# Antibody variants against a putative fungal thioredoxin

The site on this putative thioredoxin from leotiomyceta posed a mixed chemical problem. Aromatic, proline and aliphatic side chains shared the surface with both acids and bases, so an antibody Fv had to cover nonpolar groups while accommodating charges of either sign. All structures and outcomes described here were computed, and none was measured in an experiment.

Target sequence: MSVETENAVLPPHIAHSHGPSTSDQALSTEKSQEALFARLTELVKEAPVTLFMKGTPKSPVCRFSRRIVRVLNDHKIMYSYFNVLSDEDVRVGLKAFGEWPTFPQLWVEGELVGGLDIVKEEFSSNPSFLNQHSREENTA

Starting Fv: VH: QVQLVQSGAEVKKPGASVKVSCKAFGYTFTDYIMHWVRQAPGQGLEWVGWIIPYDGDTNYAQKFQGRVTMTRDTSISTAYMELSRLRSDDTAVYYCARTENSSRYIDIWGQGTMVTVSS VL: DIQMTQSPSSVSASVGDRVTIACRASESIKRYFNWYQQRPGKAPQLLIYAASKLYSGVPSRFSGSGSGTDFTLTINSLQPEDFATYYCQQVYGLRRTFGGGTKLEIK

Folding the sequences together gives this model.
Amino acid sequence: MSVETENAVLPPHIAHSHGPSTSDQALSTEKSQEALFARLTELVKEAPVTLFMKGTPKSPVCRFSRRIVRVLNDHKIMYSYFNVLSDEDVRVGLKAFGEWPTFPQLWVEGELVGGLDIVKEEFSSNPSFLNQHSREENTA
Amino acid sequence: QVQLVQSGAEVKKPGASVKVSCKAFGYTFTDYIMHWVRQAPGQGLEWVGWIIPYDGDTNYAQKFQGRVTMTRDTSISTAYMELSRLRSDDTAVYYCARTENSSRYIDIWGQGTMVTVSS
Amino acid sequence: DIQMTQSPSSVSASVGDRVTIACRASESIKRYFNWYQQRPGKAPQLLIYAASKLYSGVPSRFSGSGSGTDFTLTINSLQPEDFATYYCQQVYGLRRTFGGGTKLEIK
């Protein structure tokens, strides 16, 4: 499972938006959620910093996703991304898994930092926030 | 002017349902989470749940699971809360209230809708 | 659900007094915590968010403090318009919980 979703694994049954997943995990709601959370655990740990967003850094779909991309880029942060609009299971599941109802969501070392408001506050109040994930020492 | 305008007062019998509407003005409806909060006469605030108008996702307080349904119509910037199997202790003022997707506080409240449940 | 215990339930005070209202969470909510004011017959209004940040237009006589489980609202030099009911709110995670309220009455 990568930070990017392949639709070939989900042919005509892609995501909940076409009707809920038809995978074997649908045998029960509890077992299906356990399997999804196991997948999400690996997904949020796949890269050191992952931005779960609507769209991509090149083409953000909402103003909050666009703004957090700008904040991360202004601070030269190295990050991977996942477009939650491409995978309904991840979009819905990550809200419960992370206990955060909106996107974007920034995950660092497998832990949720927060959305736009939290990330902006951390940069303004903590000069060393995410320093270990910065591209280089050059000034912004 | 940013505001939330709710439907008028309702009087219901026990066992009935009520649907309260909340129309948003002056802002991008889908940029905000819509909460519903109630207040029984002389009592405190009680959170009922939220809906995210952008995608329709909801979350309800545990005591309302199975009795409340929150919906929205983005074409008319309106949120709805329906409460079924009404009891006399559901008598309250019901507020809609918004939170920007990027924040964690309610900045604008509707005027409230009184729902009275009496036999 | 996270429980929010607010105390006192009511307090009598005079114009010019300093009043402190407390709120305790049943588990750590970090600083994901707000204060609201409700005047009689009106919808609530935000006073303080993120435990200590004053919302736009709120007078500086209001201040909030706390982190984790214990939070306070302080009103310095009470004014006539401050006699209202005050509610705390936790905003940790997906669900919300209000405290029971503190009614501030004129002595």
């Amino acid at each position: 499972m990568s930070v990017e979703t392949e639709n070939a694994v989900l042919p005509p049954h892609i995501a909940h938006s076409h009707g809920p997943s038809t995978s074997d995990q649908a045998l029960s709601t509890e077992k299906s959620q356990e399997a999804l959370f196991a997948r999400l655990t690996e997904l949020v740990k796949e890269a050191p910093v992952t931005l779960f967003m609507k769209g991509t850094p090149k083409s953000p779909v909402c103003r909050f996703s666009r703004r957090i991309v700008r904040v991360l880029n202004d601070h030269k942060i190295m990050y991977s991304y996942f477009n939650v609009l491409s995978d309904e299971d991840v979009r819905v599941g990550l809200k419960a898994f992370g206990e955060w109802p909106t996107f974007p969501q920034l995950w660092v070392e497998g832990e949720l930092v927060g959305g736009l408001d939290i990330v902006k506050e951390e940069f303004s109040s903590n000069p060393s926030f995410l320093n270990q994930h910065s591209r280089e020492e050059n000034t912004a | 002017q940013v505001q939330l305008v709710q439907s008028g007062a309702e009087v219901k019998k026990p066992g009935a349902s009520v649907k309260v509407s909340c129309k948003a003005f002056g802002y991008t409806f889908t940029d905000y989470i819509m909460h519903w909060v109630r207040q029984a006469p002389g009592q405190g605030l009680e959170w009922v749940g939220w809906i995210i108008p952008y995608d329709g996702d909801t979350n309800y307080a545990q005591k309302f699971q199975g009795r409340v349904t929150m919906t929205r119509d983005t074409s008319i910037s309106t949120a709805y809360m329906e409460l079924s199997r009404l009891r006399s202790d559901d008598t309250a003022v019901y507020y809609c209230a918004r939170t920007e997707n990027s924040s964690r506080y309610i900045d604008i409240w509707g005027q409230g809708t009184m729902v009275t449940v009496s036999s | 659900d996270i429980q929010m215990t607010q105390s006192p339930s009511s307090v009598s005070a005079s114009v010019g007094d300093r009043v402190t209202i407390a709120c305790r969470a049943s588990e750590s909510i970090k600083r994901y915590f707000n204060w609201y004011q409700q005047r009689p017959g009106k919808a609530p209004q935000l006073l303080i968010y993120a435990a200590s940040k004053l919302y736009s237009g709120v007078p500086s006589r209001f201040s909030g403090s706390g982190s984790g489980t214990d939070f306070t609202l302080t009103i310095n030099s009470l004014q006539p318009e401050d006699f209202a009911t005050y509610y705390c709110q936790q905003v940790y995670g997906l669900r919300r919980t209000f405290g029971g309220g503190t009614k501030l009455e004129i002595k």

Residues were numbered sequentially along each chain, not by an antibody convention. Each mutant was compared with the parent, meaning the best design up to that point.

## 1. Heavy-chain R104→T

Heavy-chain R104→T, in CDR-H3, was predicted to leave binding about the same. The arginine lay against target W100, and the much shorter threonine kept that contact, suggesting that it required neither a long side chain nor a positive charge. The starting design remained the parent.

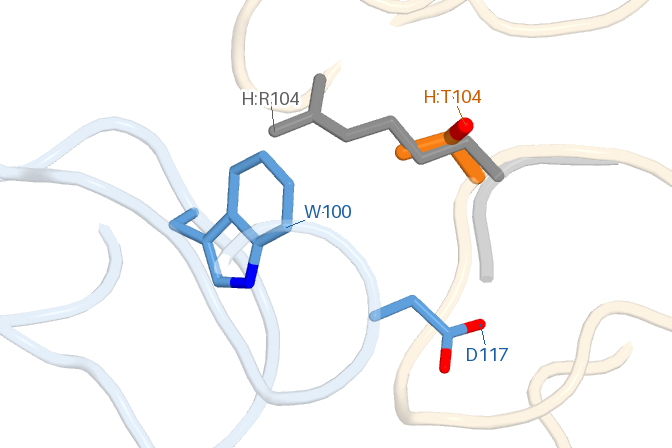
Heavy-chain R104→T near target W100 and D117, with the old side chain in gray, the new one in orange and target residues in blue. Only one of the repeated predictions is pictured each time, with dashes for its possible hydrogen bonds; the description keeps to bonds found in a majority of the models.

## 2. Heavy-chain D57→T

The calculation strongly disfavored heavy-chain D57→T in CDR-H2. The aspartate had formed salt bridges with two helical target residues, R91 and K95, whereas the mutant could not be placed reliably on the target. Threonine can form hydrogen bonds but carries no charge, so the loss of a partner for this basic pair was the likely cause.

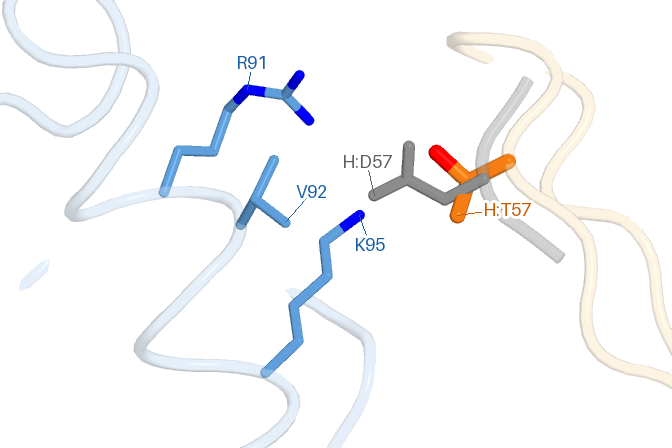
Heavy-chain D57→T with target R91, V92 and K95.

## 3. Light-chain G93→K

Light-chain G93→K, in CDR-L3, was predicted to strengthen binding greatly. Glycine had only grazed E99 in a target loop, while lysine lay along that glutamate and formed a salt bridge with it. In addition, light-chain L94 gained a backbone hydrogen bond to target E99, and heavy-chain I33 gained contact with target P101.

A long, positive side chain appeared both to pair with the acid and to help seat the surrounding loop. This mutant became the parent.

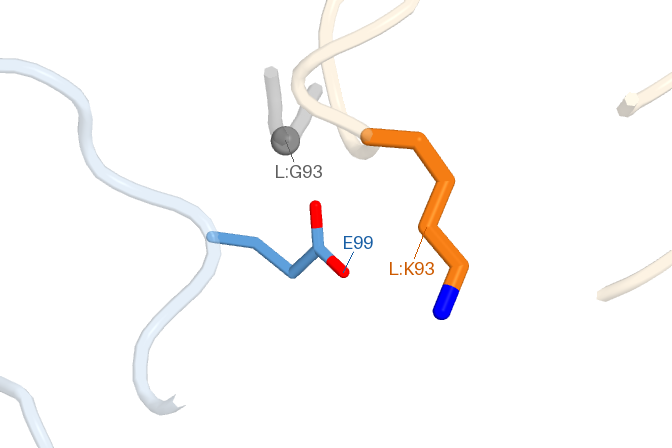
Light-chain G93→K beside target E99.

## 4. Heavy-chain N101→W

Heavy-chain N101→W, in CDR-H3, was predicted to impair binding severely. Asparagine had fitted against target F64 and T102, with a backbone hydrogen bond to the latter. No dependable pose emerged for the mutant. The indole was plausibly too large for the space, even with an aromatic neighbor available, and the asparagine was kept.

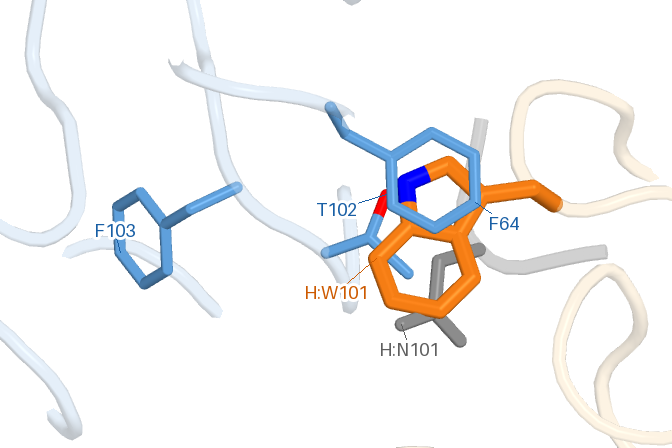
Heavy-chain N101→W among target F64, T102 and F103.

## 5. Heavy-chain E100→D

The CDR-H3 replacement heavy-chain E100→D was strongly disfavored by the calculation. Glutamate had made a salt bridge with target R63 and rested against F64, while lying near the like-charged target D117. Aspartate lost both useful contacts but stayed close to D117. Heavy-chain D31 also lost its packing against target R63, and heavy-chain R104 lost a hydrogen bond to the backbone of target E99.

Since the charge was unchanged, the missing methylene pointed to reach as the problem. The parent was retained.

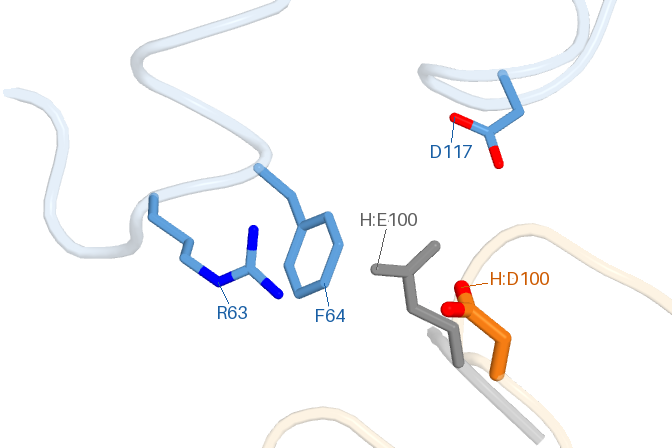
Heavy-chain E100→D with target R63, F64 and D117.

## 6. Heavy-chain I33→V

In CDR-H1, heavy-chain I33→V was predicted to weaken binding sharply. Isoleucine had packed against P101 and T102 of the target loop, and the valine mutant gave no trustworthy arrangement of the complex. Removing one carbon may have loosened a close fit, although the contacts alone did not explain so large an effect.

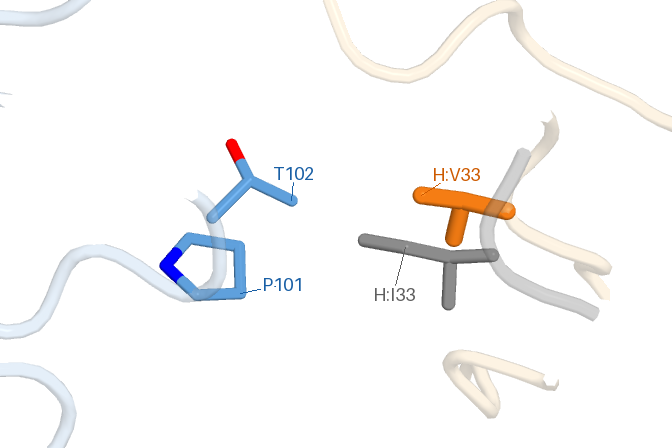
Heavy-chain I33→V next to target P101 and T102.

## 7. Heavy-chain D31→Y

The calculation heavily disfavored heavy-chain D31→Y in CDR-H1. The parent's aspartate touched the helical target residues R63 and F64 and formed a salt bridge with the arginine. With tyrosine, the binding pose was uncertain. An aromatic ring can in principle stack with either target residue, but here it apparently could not substitute for a small acid.

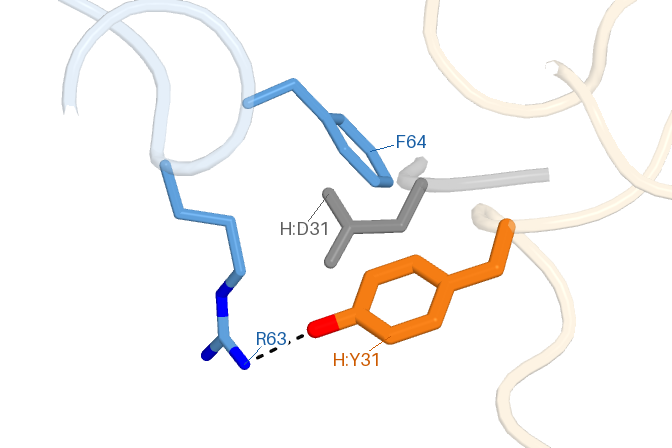
Heavy-chain D31→Y beside target R63 and F64.

## 8. Light-chain L94→W

Light-chain L94→W, in CDR-L3, was predicted to impair binding greatly. Leucine had contacted three consecutive target residues, E99, W100 and P101, and made a backbone hydrogen bond to E99. The mutant had no reliable pose. A broad, rigid ring probably could not follow the loop as leucine had, and the replacement was dropped.

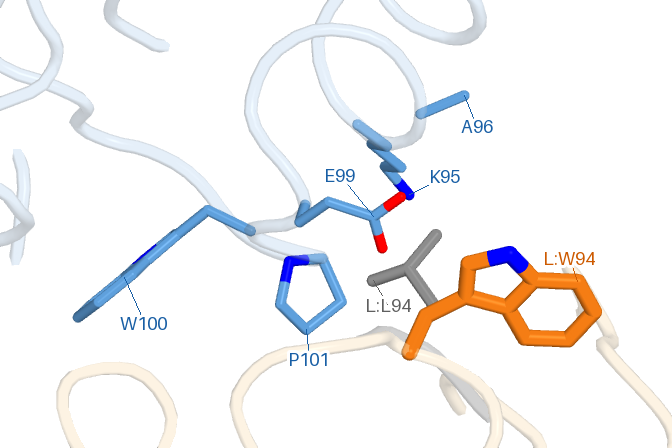
Light-chain L94→W laid onto the parent's pose, with target K95, A96, E99, W100 and P101.

## 9. Heavy-chain I33→Y

With heavy-chain I33→Y, binding was predicted to weaken by a wide margin. Isoleucine's contacts with target P101 and T102 gave way to a complex that could not be modelled with confidence. Both the smaller valine and the larger tyrosine had now fared badly, which suggested that this position depended on a close match of size and shape.

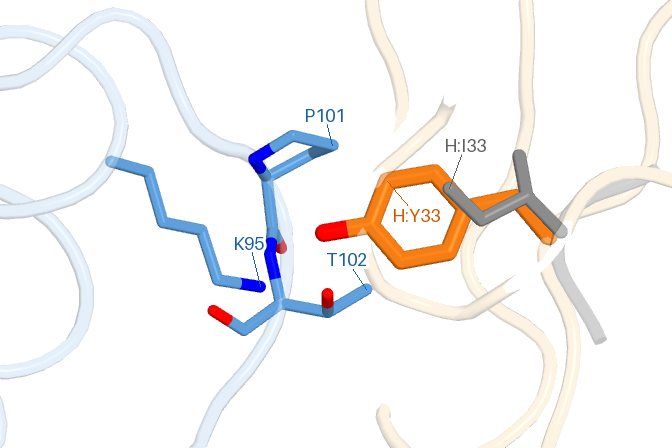
Heavy-chain I33→Y superimposed on the parent's pose, with target K95, P101 and T102.

## 10. Heavy-chain R104→T

Made in the parent carrying light-chain K93, heavy-chain R104→T was predicted to improve binding. Threonine gave up the arginine's hydrogen bond to the backbone of target E99 but stayed against W100. Light-chain Y32, in CDR-L1, now met that tryptophan as well.

The same replacement had been neutral in the starting design, which differed only at light-chain position 93. One possible reading was that, once lysine engaged target E99, the arginine became dispensable and its removal left room for better packing around W100. The mutant became the parent, carrying both replacements.

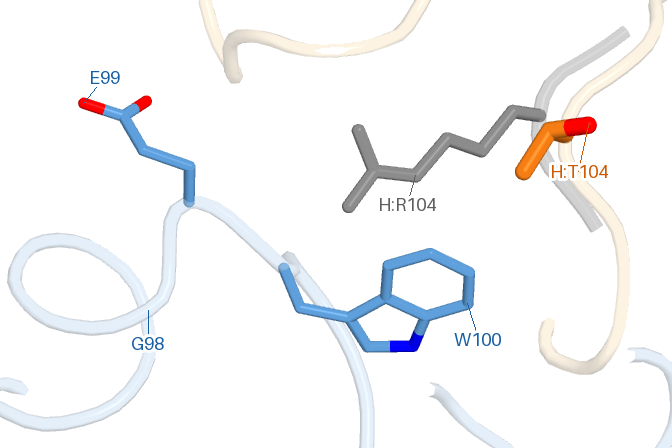
Heavy-chain R104→T with target G98, E99 and W100.

## 11. Heavy-chain Y54→H

Heavy-chain Y54→H, in CDR-H2, was neither favored nor disfavored by the calculation. Tyrosine had leaned against K54 in a target loop, and histidine preserved that contact while adding a hydrogen bond to the lysine. The new bond brought no evident advantage, perhaps because it only replaced bonds to water. The parent kept its tyrosine.

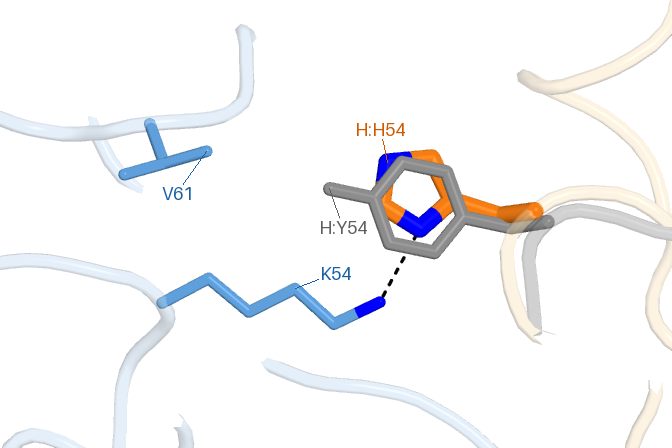
Heavy-chain Y54→H near target K54 and V61.

## 12. Heavy-chain D31→F

Heavy-chain D31→F was predicted to weaken binding severely. In this parent the aspartate paired with target R63 and touched F64, while the phenylalanine mutant could not be positioned with any certainty. The result echoed the tyrosine mutant, so the hydroxyl was unlikely to have been the trouble there. Lost charge, added bulk or both could account for the two outcomes.

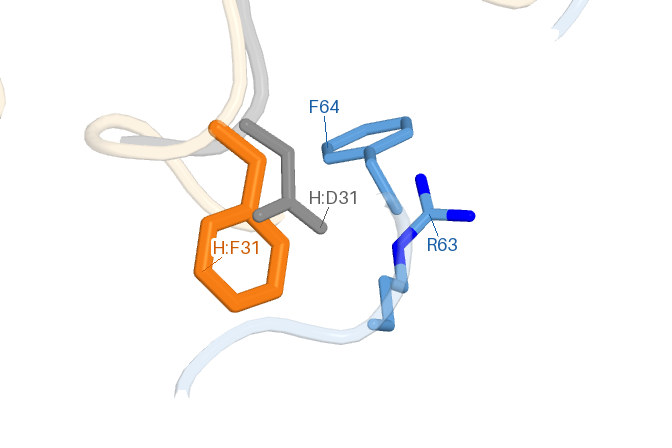
Heavy-chain D31→F laid onto the parent's pose, beside target R63 and F64.

## 13. Heavy-chain Y54→D

The calculation favored heavy-chain Y54→D. A salt bridge with target K54 took the place of the ring's packing, and elsewhere light-chain Y32 gained contact with the helical target residue I118. Set beside the neutral result for histidine, this suggested that the lysine was better served by an opposite charge than by packing or a hydrogen bond. The replacement was carried forward.

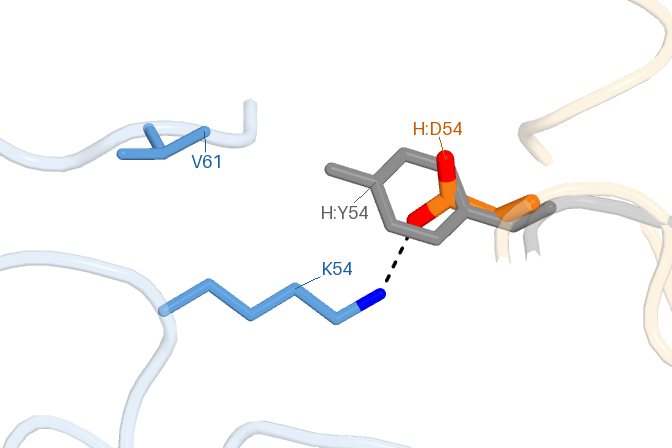
Heavy-chain Y54→D near target K54 and V61.

## 14. Heavy-chain E100→T

Heavy-chain E100→T was predicted to impair binding greatly. Threonine removed the like-charge pairing with target D117, which it only brushed, but it also lost the salt bridge to R63 and the contact with F64. Light-chain Y32 no longer reached target I118.

As with aspartate, a shorter side chain failed to engage target R63 and F64. Those contacts appeared to outweigh any repulsion from D117, and the glutamate stayed.

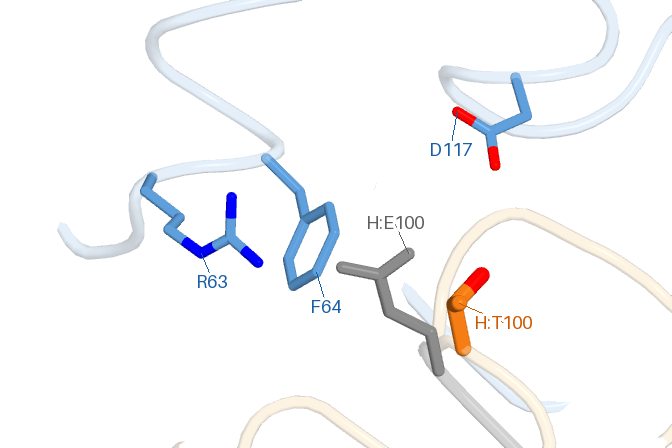
Heavy-chain E100→T with target R63, F64 and D117.

## The resulting design

The best design combined light-chain G93→K with heavy-chain R104→T and Y54→D. The calculation strongly favored it over the starting Fv, and its interface was modelled with confidence.

Final Fv: VH: QVQLVQSGAEVKKPGASVKVSCKAFGYTFTDYIMHWVRQAPGQGLEWVGWIIPDDGDTNYAQKFQGRVTMTRDTSISTAYMELSRLRSDDTAVYYCARTENSSTYIDIWGQGTMVTVSS VL: DIQMTQSPSSVSASVGDRVTIACRASESIKRYFNWYQQRPGKAPQLLIYAASKLYSGVPSRFSGSGSGTDFTLTINSLQPEDFATYYCQQVYKLRRTFGGGTKLEIK

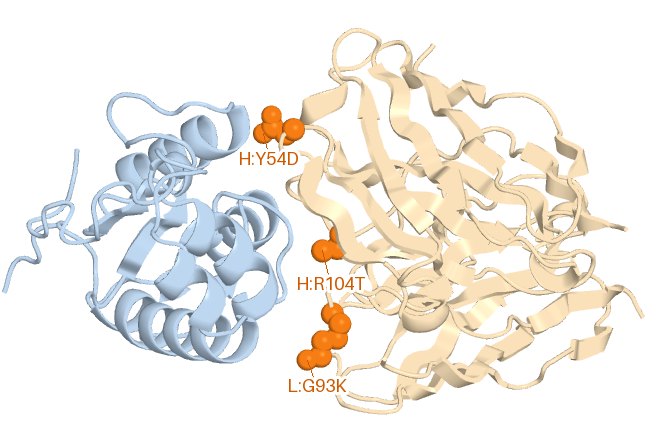
The whole final complex, with the target in pale blue, the binder in pale orange and the side chains that differ from the start as orange spheres.

## What the target asked of a binder

The predictions favored opposite charges at several points across the site. Heavy-chain D31 and E100 paired with target R63, heavy-chain D54 with target K54, and heavy-chain D55 and D57 with target R91 and K95. Light-chain K93 and K53 met target E99 and E121, respectively. Heavy-chain D55 and light-chain K53 were never varied, so their roles rested on modelled contacts alone.

Along the target loop from E99 to T102, the calculation preferred side chains of moderate size: aliphatic heavy-chain I33 and light-chain L94, and polar heavy-chain N101. Heavy-chain W50 and I52 also covered target P101 but went untested. A compact threonine at heavy-chain position 104 was favored only with light-chain K93 present, so a neutral replacement can merit another look after the interface changes.

The predictions argued against removing the acids at heavy-chain positions 31 and 57, shortening heavy-chain E100 or I33 by even one carbon, and placing large aromatic rings at heavy-chain positions 31, 33 and 101 or light-chain position 94. They favored preserving the close fit against the loop while giving the target's charged residues opposite charges on side chains long enough to reach them.